# Fitting a nanobody to the transcription factor Pcc1

The starting design is a nanobody with no reliably predicted position on its target, Pcc1 from Agaricomycotina (possibly just one domain of the protein). All structures and binding effects here are computed rather than measured, and may be mistaken.

Target sequence: MSEPDAQWHRIVVRIPFASHKHATIAKQTIEVDAELQPQAVKRQLDVDDDTLIGSFETLTVRLARLAVNSFLENIDLVARTLAEFGDDAERGSDKEPAASIPAASR

Starting nanobody: DVQLVESGGGLVQAGGSLRLSCAASGFTFNTLLEYWGRQAPGKGREWVSGIFVAAGYTAYASSVKGRFTISRDNAKNTLYLQMNNLKPEDTALYYCARVEKYPGQRPKYYWGQGTQVTVSS

Predicted structure:
Amino acid sequence: MSEPDAQWHRIVVRIPFASHKHATIAKQTIEVDAELQPQAVKRQLDVDDDTLIGSFETLTVRLARLAVNSFLENIDLVARTLAEFGDDAERGSDKEPAASIPAASR
Amino acid sequence: DVQLVESGGGLVQAGGSLRLSCAASGFTFNTLLEYWGRQAPGKGREWVSGIFVAAGYTAYASSVKGRFTISRDNAKNTLYLQMNNLKPEDTALYYCARVEKYPGQRPKYYWGQGTQVTVSS
């Protein structure tokens, strides 16, 4: 049974980015991260103007928390990377990428 | 597990060009980001250029924009950095890095050992 039932929990998370381009990069990057339990978590990603919209339907509240937390972790990674590359990339030549992305010892 | 090996460094006169390669080995999926960093003698590490692999979006530090070009050959699992109009201040150990994200796991970071680039006046 892979269909949602009447007790599915629905959550929508809206994340603004600096531009439509950045929101689209985030969507395309995050889409490759597969769902842990696809029969129990349904995820849809859309971009509206500068906003990335994550829509989730889950069988339990615990699954909703895990799905949303994973999405927010991915957003944080992408946002920190875009800050290094976009307008901040030109200023970010003074920033070590490891300050935004954990570095191996070097 | 992924191993990254840089090559293509060397000694070059100012104004010259070099092409760096970063070959990745091992089975990999879910590569989010690849980038080049560098570390000059007596200085901290500096990011140089990166690419969001799925989106194909590339970006550059202001100090190298217009002179360096990052690219990726997906079939060869290899990242490149074409460096033109090299300057003495580009002298550094250049290293590549990769960020992978797997379901339910924290991001994984991989780093190469680096390849030395020395630009003489």

Residues are numbered sequentially along each chain, not by an antibody scheme. Each candidate makes one change to the parent, the best nanobody so far, and is compared with it.

## 1. P107K

Lysine replaces Pro107 in CDR3, the third binding loop. With the parent's placement uncertain, the proline has no assignable contacts. The change is predicted to be harmless but brings no gain, so it is not kept. Lys107 hydrogen-bonds to the target's Glu73 backbone and Asn74 and rests on Leu77, so plausible contacts alone need not improve a design.

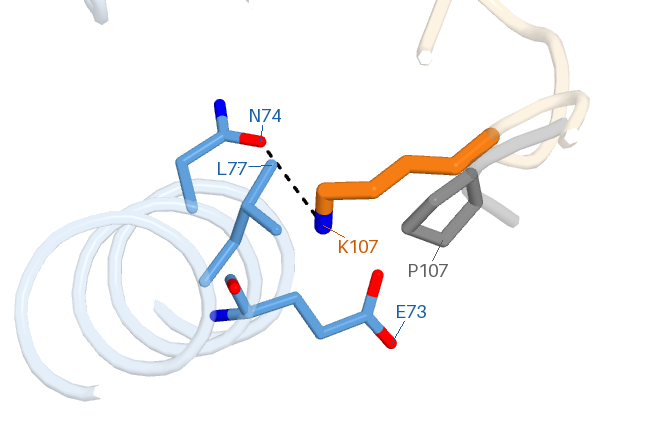
P107K, with the old side chain in gray, the new one in orange, and target Glu73, Asn74 and Leu77 in blue. Each close-up shows one of several predicted models, with close polar atoms joined by dashes; the discussion ignores those that don't recur across predictions.

## 2. F52Q

In CDR2, Phe52, whose partners are likewise unknown, becomes glutamine. This is expected to hurt, and the parent stays. The candidate has no dependable placement either, though losing a large nonpolar ring may be the cost.

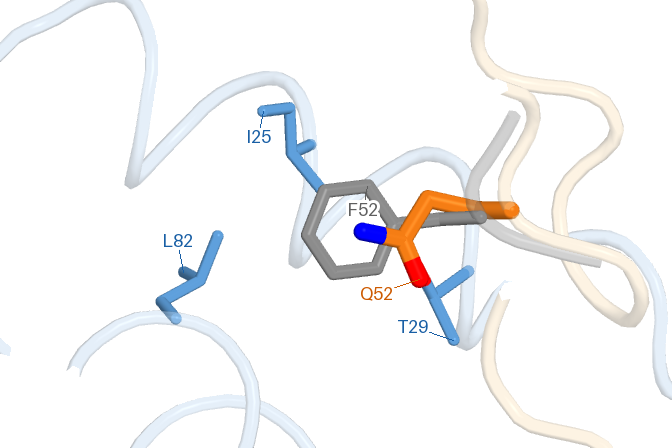
F52Q near target Ile25, Thr29 and Leu82, with the parent laid onto the candidate's pose.

## 3. F52T

The same unplaced Phe52 becomes threonine, which is small and branched. The change is predicted to be harmful and is dropped. Placement remains uncertain, but two polar replacements now suggest that this position prefers hydrophobic bulk.

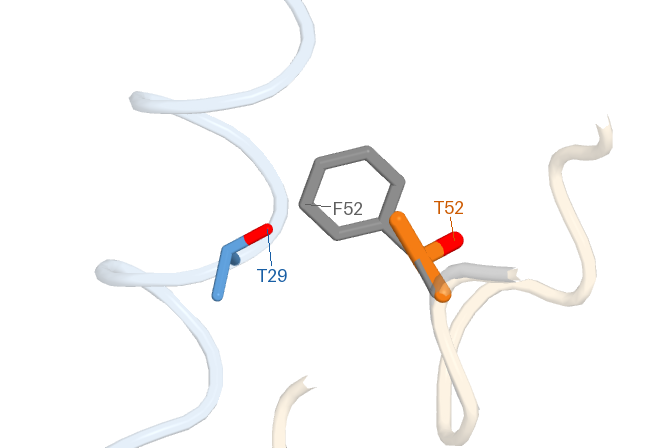
F52T near target Thr29, with the parent laid onto the candidate's pose.

## 4. A55G

Glycine removes the methyl group of CDR2's Ala55, also without known partners. The loss is expected to hurt, so alanine stays. No trustworthy contacts explain this, although glycine may make the loop more flexible and costlier to order.

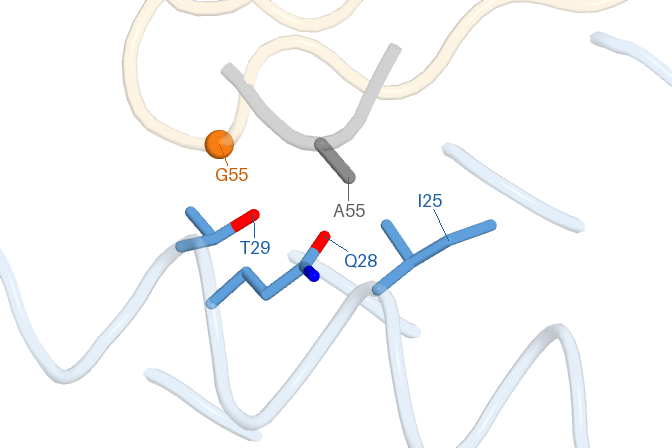
A55G beside target Ile25, Gln28 and Thr29.

## 5. L32W

Leu32 in CDR1, with no established contacts, becomes tryptophan. This is predicted to be very helpful, and the candidate becomes the parent. The nanobody now has a defined position, with Trp32 against target Thr29, Ile30 and Asn74 and hydrogen-bonded to the Thr29 backbone. The indole probably anchors the loop by offering a broad surface and an NH donor, both of which leucine lacks.

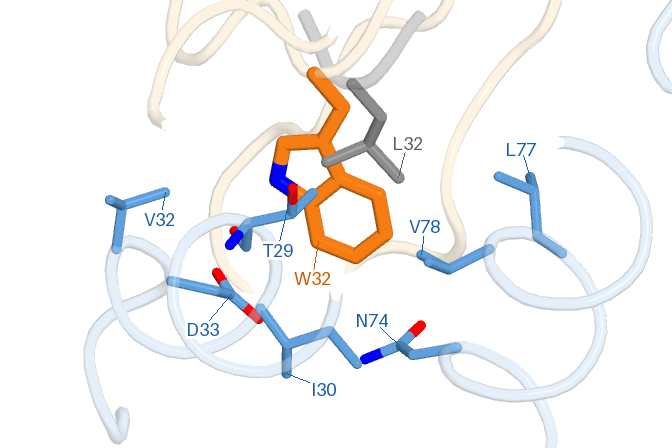
L32W among target Thr29, Ile30, Asn74 and their neighbors.

## 6. V99I

Val99 in CDR3, which leans on target Leu77, grows by one carbon to isoleucine. The change is predicted to be harmless, without benefit, and is left behind. Ile99 only grazes Leu77. Elsewhere, binder Trp111 gains target Ala103, while binder Phe52 and Tyr57 lose target Val78 and Phe85, respectively. These shifts may roughly cancel.

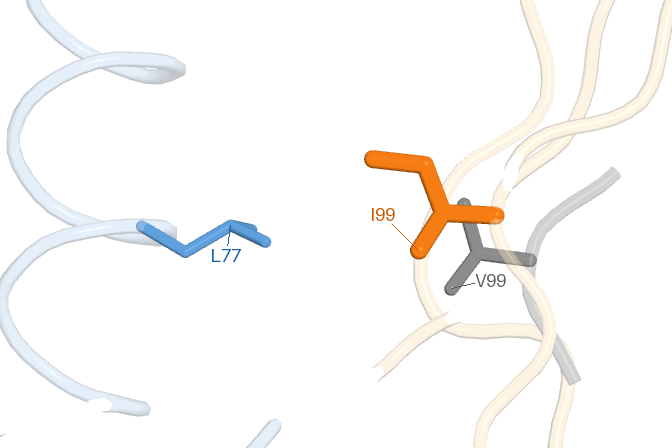
V99I beside target Leu77.

## 7. L33I

CDR1's Leu33, touching target Thr81 and Phe85, becomes its isomer isoleucine. The swap is expected to help and joins L32W in the parent. Ile33 keeps Thr81 but loses Phe85, so the contacts do not explain the gain. Branching closer to the backbone might steady the loop beside Trp32.

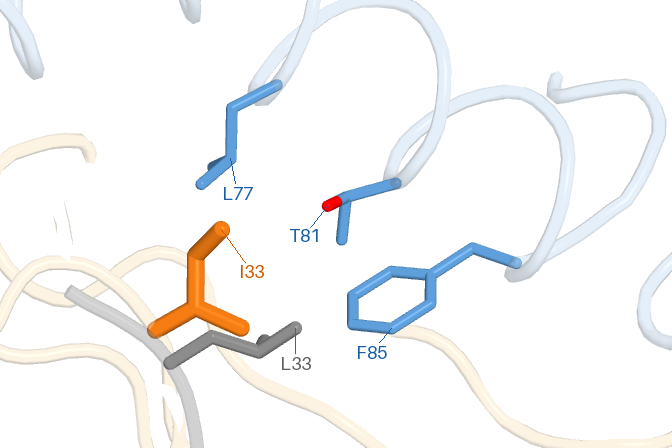
L33I with target Leu77, Thr81 and Phe85.

## 8. P107S

Pro107, now resting on target Leu77, becomes serine. Predicted to be harmful, the change is discarded. Ser107 scarcely reaches Leu77, and probably gives up both nonpolar contact and proline's backbone rigidity.

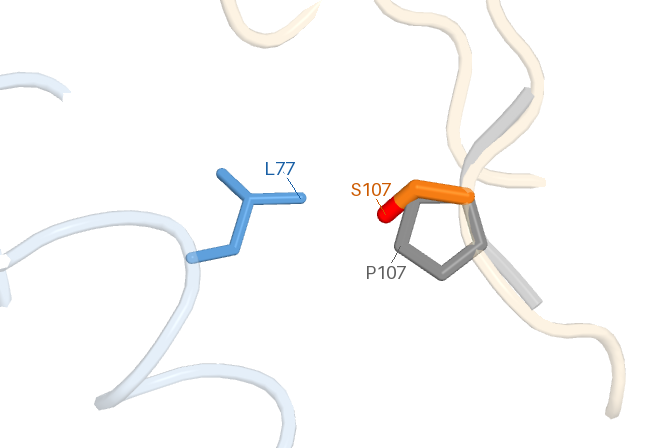
P107S near target Leu77, with the parent laid onto the candidate's pose.

## 9. F52G

Glycine removes the side chain of Phe52, which sits among target Ile25, Val78, Thr81, Leu82 and Phe85. This is expected to hurt badly, and phenylalanine stays. The nanobody can no longer be placed reliably. The ring likely fills a largely hydrophobic patch between the target's helices, which would also account for the glutamine and threonine results.

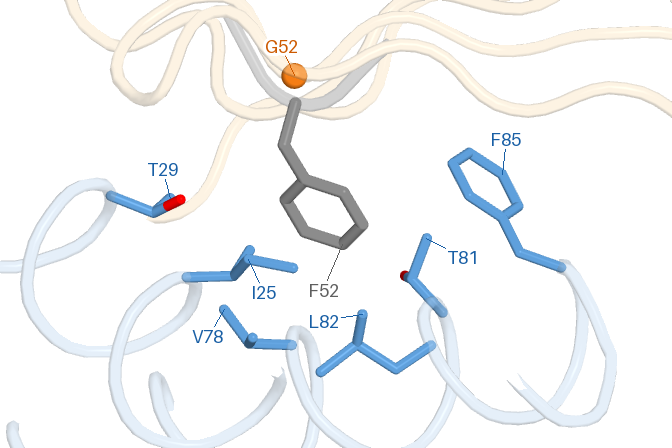
F52G laid onto the parent's pose, among target Ile25, Thr29, Val78, Thr81, Leu82 and Phe85.

## 10. P107Y

Tyrosine takes the place of Pro107, still against target Leu77. The change is predicted to be helpful and is carried forward. Tyr107 touches both Glu73 and Leu77 of the target. Binder Trp32 also gains target Asp33 and Leu77, and binder Ile33 reaches Leu77. The ring may cover more of the helix while helping CDR1 settle beside it.

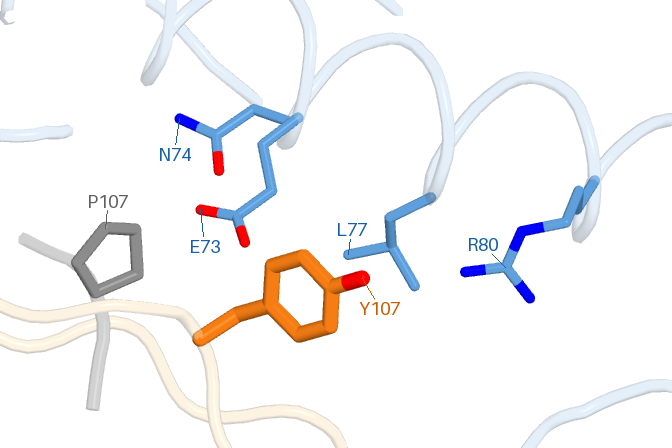
P107Y with target Glu73, Asn74, Leu77 and Arg80.

## 11. Y107M

Tyr107, spanning target Glu73 and Leu77, becomes flexible methionine. This is predicted to be very harmful, so the parent stands. Met107 retains only Leu77, and binder Trp32 loses target Asp33, Leu77 and its hydrogen bond to the Thr29 backbone. The tyrosine appears to support an anchor in another loop.

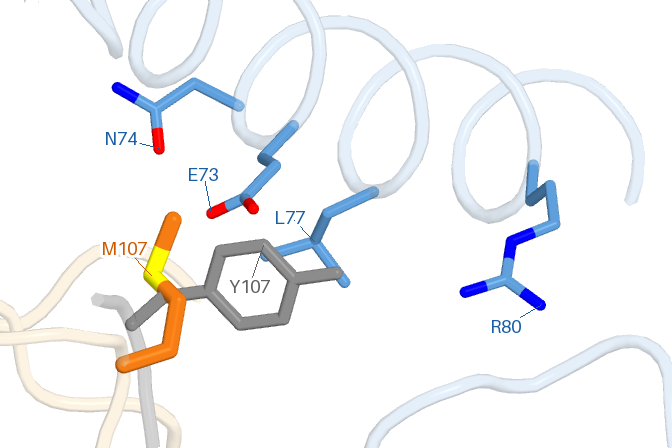
Y107M with target Glu73, Asn74, Leu77 and Arg80.

## 12. Y107L

Leucine replaces the same Tyr107 that lies on target Glu73 and Leu77. It is expected to hurt and is not adopted. Leu107 touches only Leu77, and binder Trp32 suffers the same losses as with methionine. Hydrophobicity alone seems insufficient, though the contacts do not show why leucine costs less.

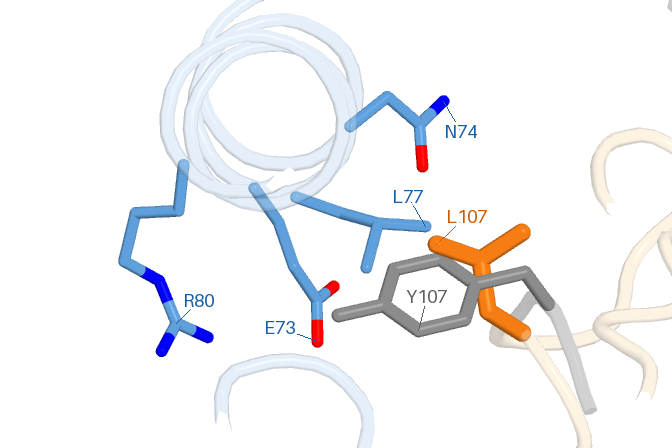
Y107L with target Glu73, Asn74, Leu77 and Arg80.

## 13. Y107R

Positively charged arginine replaces Tyr107 beside target Glu73 and Leu77. The change is predicted to be harmful, and tyrosine remains. Arg107 hydrogen-bonds to the target's Glu73 backbone and Asn74 and lies against Asn74 and Leu77, but forms no salt bridge. Binder Trp32 loses target Asp33, and binder Val99 loses Leu77. The added hydrogen bonds apparently cannot make up for the ring's fit.

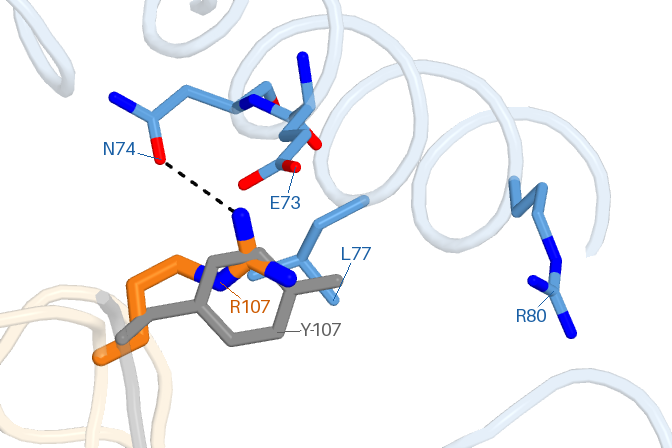
Y107R with target Glu73, Asn74, Leu77 and Arg80.

## 14. Y109F

Tyr109 in CDR3, touching Ile101 and Pro102 in a target loop, loses its hydroxyl to become phenylalanine. This is expected to hurt greatly and is rejected. Phe109 merely brushes target Ala104, and the nanobody shifts, separating its Trp32 from target Asp33 and its Phe52 from target Thr29. That wider movement may be the main cost.

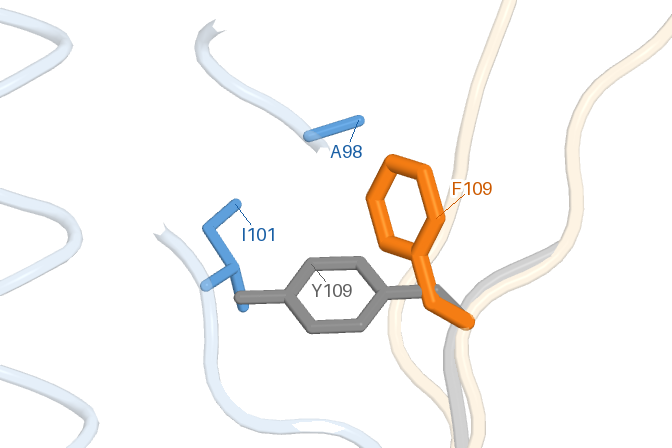
Y109F near target Ala98 and Ile101, with the parent laid onto the candidate's pose.

## 15. P103V

CDR3's Pro103, lying against target loop residues Ala34 and Leu36, becomes valine. The change is predicted to be harmless, and with no advantage it is not kept. Val103 touches the same pair, suggesting that either compact nonpolar side chain serves.

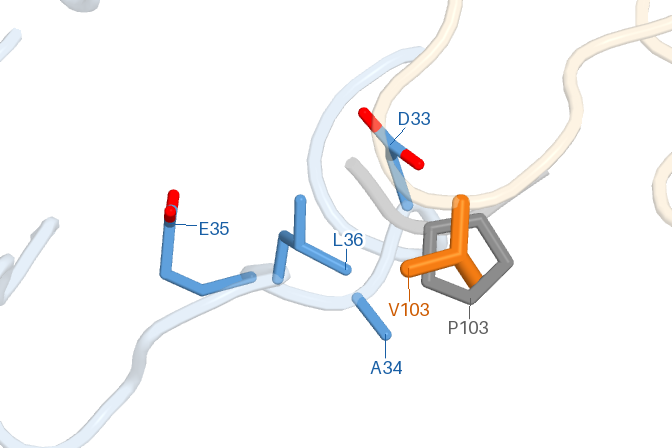
P103V with target Asp33, Ala34, Glu35 and Leu36.

## 16. Y109E

Glutamate replaces Tyr109, which rests on target Ile101 and Pro102. The swap is expected neither to help nor to hurt, so tyrosine stays. Glu109 makes no lasting contact with the target. Tyrosine's own contacts therefore seem dispensable, and the phenylalanine result more likely reflects the shifted pose than a need for the hydroxyl.

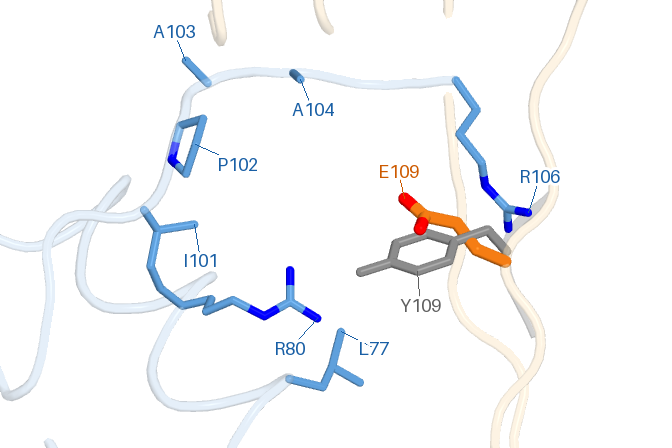
Y109E with target residues including Leu77, Arg80, Ile101 and Pro102.

## 17. I33L

Ile33, now touching target Leu77 and Thr81, returns to leucine. The reversal is predicted to be very harmful, and isoleucine is retained. The candidate has no reliable placement, although an earlier parent had one with Leu33. That parent differed only in carrying Pro107, so the effect of position 33 seems to depend on position 107.

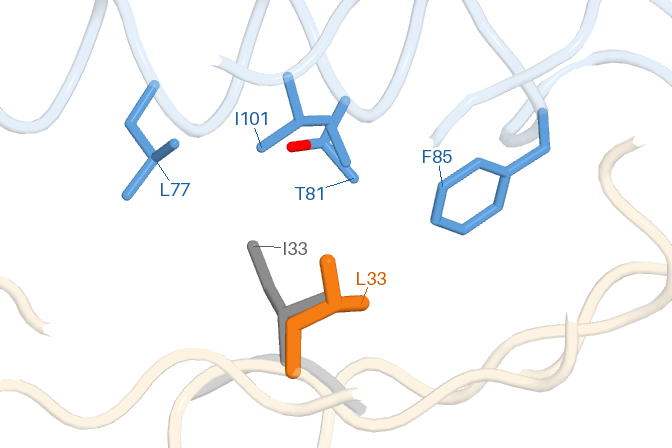
I33L with target Leu77, Thr81, Phe85 and Ile101.

## 18. Y57R

Tyr57 in CDR2, lying across target Lys21, Ile25, Leu82 and Phe85, becomes arginine. This is expected to hurt severely, and the parent is unchanged. The nanobody's position again becomes uncertain. A positive charge probably suits this mostly nonpolar patch poorly, especially near Lys21.

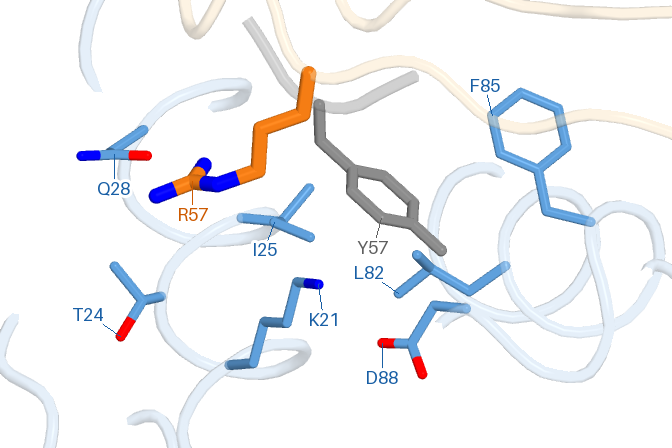
Y57R laid onto the parent's pose, near target residues including Lys21, Ile25, Leu82 and Phe85.

## The resulting design and what Pcc1 wants

The best design is L32W/L33I/P107Y. It has a confidently modelled interface and is predicted to bind far better than the start.

Final nanobody: DVQLVESGGGLVQAGGSLRLSCAASGFTFNTWIEYWGRQAPGKGREWVSGIFVAAGYTAYASSVKGRFTISRDNAKNTLYLQMNNLKPEDTALYYCARVEKYPGQRYKYYWGQGTQVTVSS

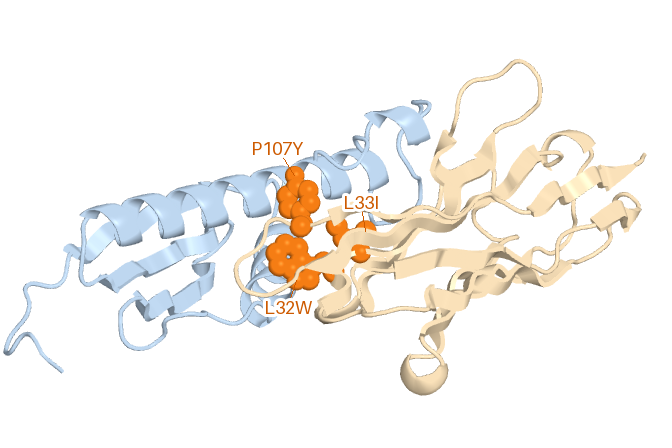
The final complex, with the target in pale blue, the nanobody in pale orange and the L32W/L33I/P107Y side chains as orange spheres.

The predictions favor aromatic side chains from all three loops against the target's helices. In CDR1, Trp32 combines broad contact with a hydrogen bond to the target's Thr29 backbone, and isoleucine is preferred to leucine at 33. In CDR2, Phe52 and Tyr57 cover the hydrophobic patch around target Ile25, Leu82 and Phe85. In CDR3, Tyr107 lies across target Glu73 and Leu77. Salt bridges from binder Lys101 to target Asp33 and from binder Arg106 to target Glu73 also appear, though no candidate tests them.

Binder positions 99 and 103 tolerate the similar nonpolar residues tried, and 109 accepts glutamate but not phenylalanine. The predictions argue against glycine at 55, small or polar residues at 52, arginine at 57, and trading the ring at 107 for an aliphatic or positively charged chain.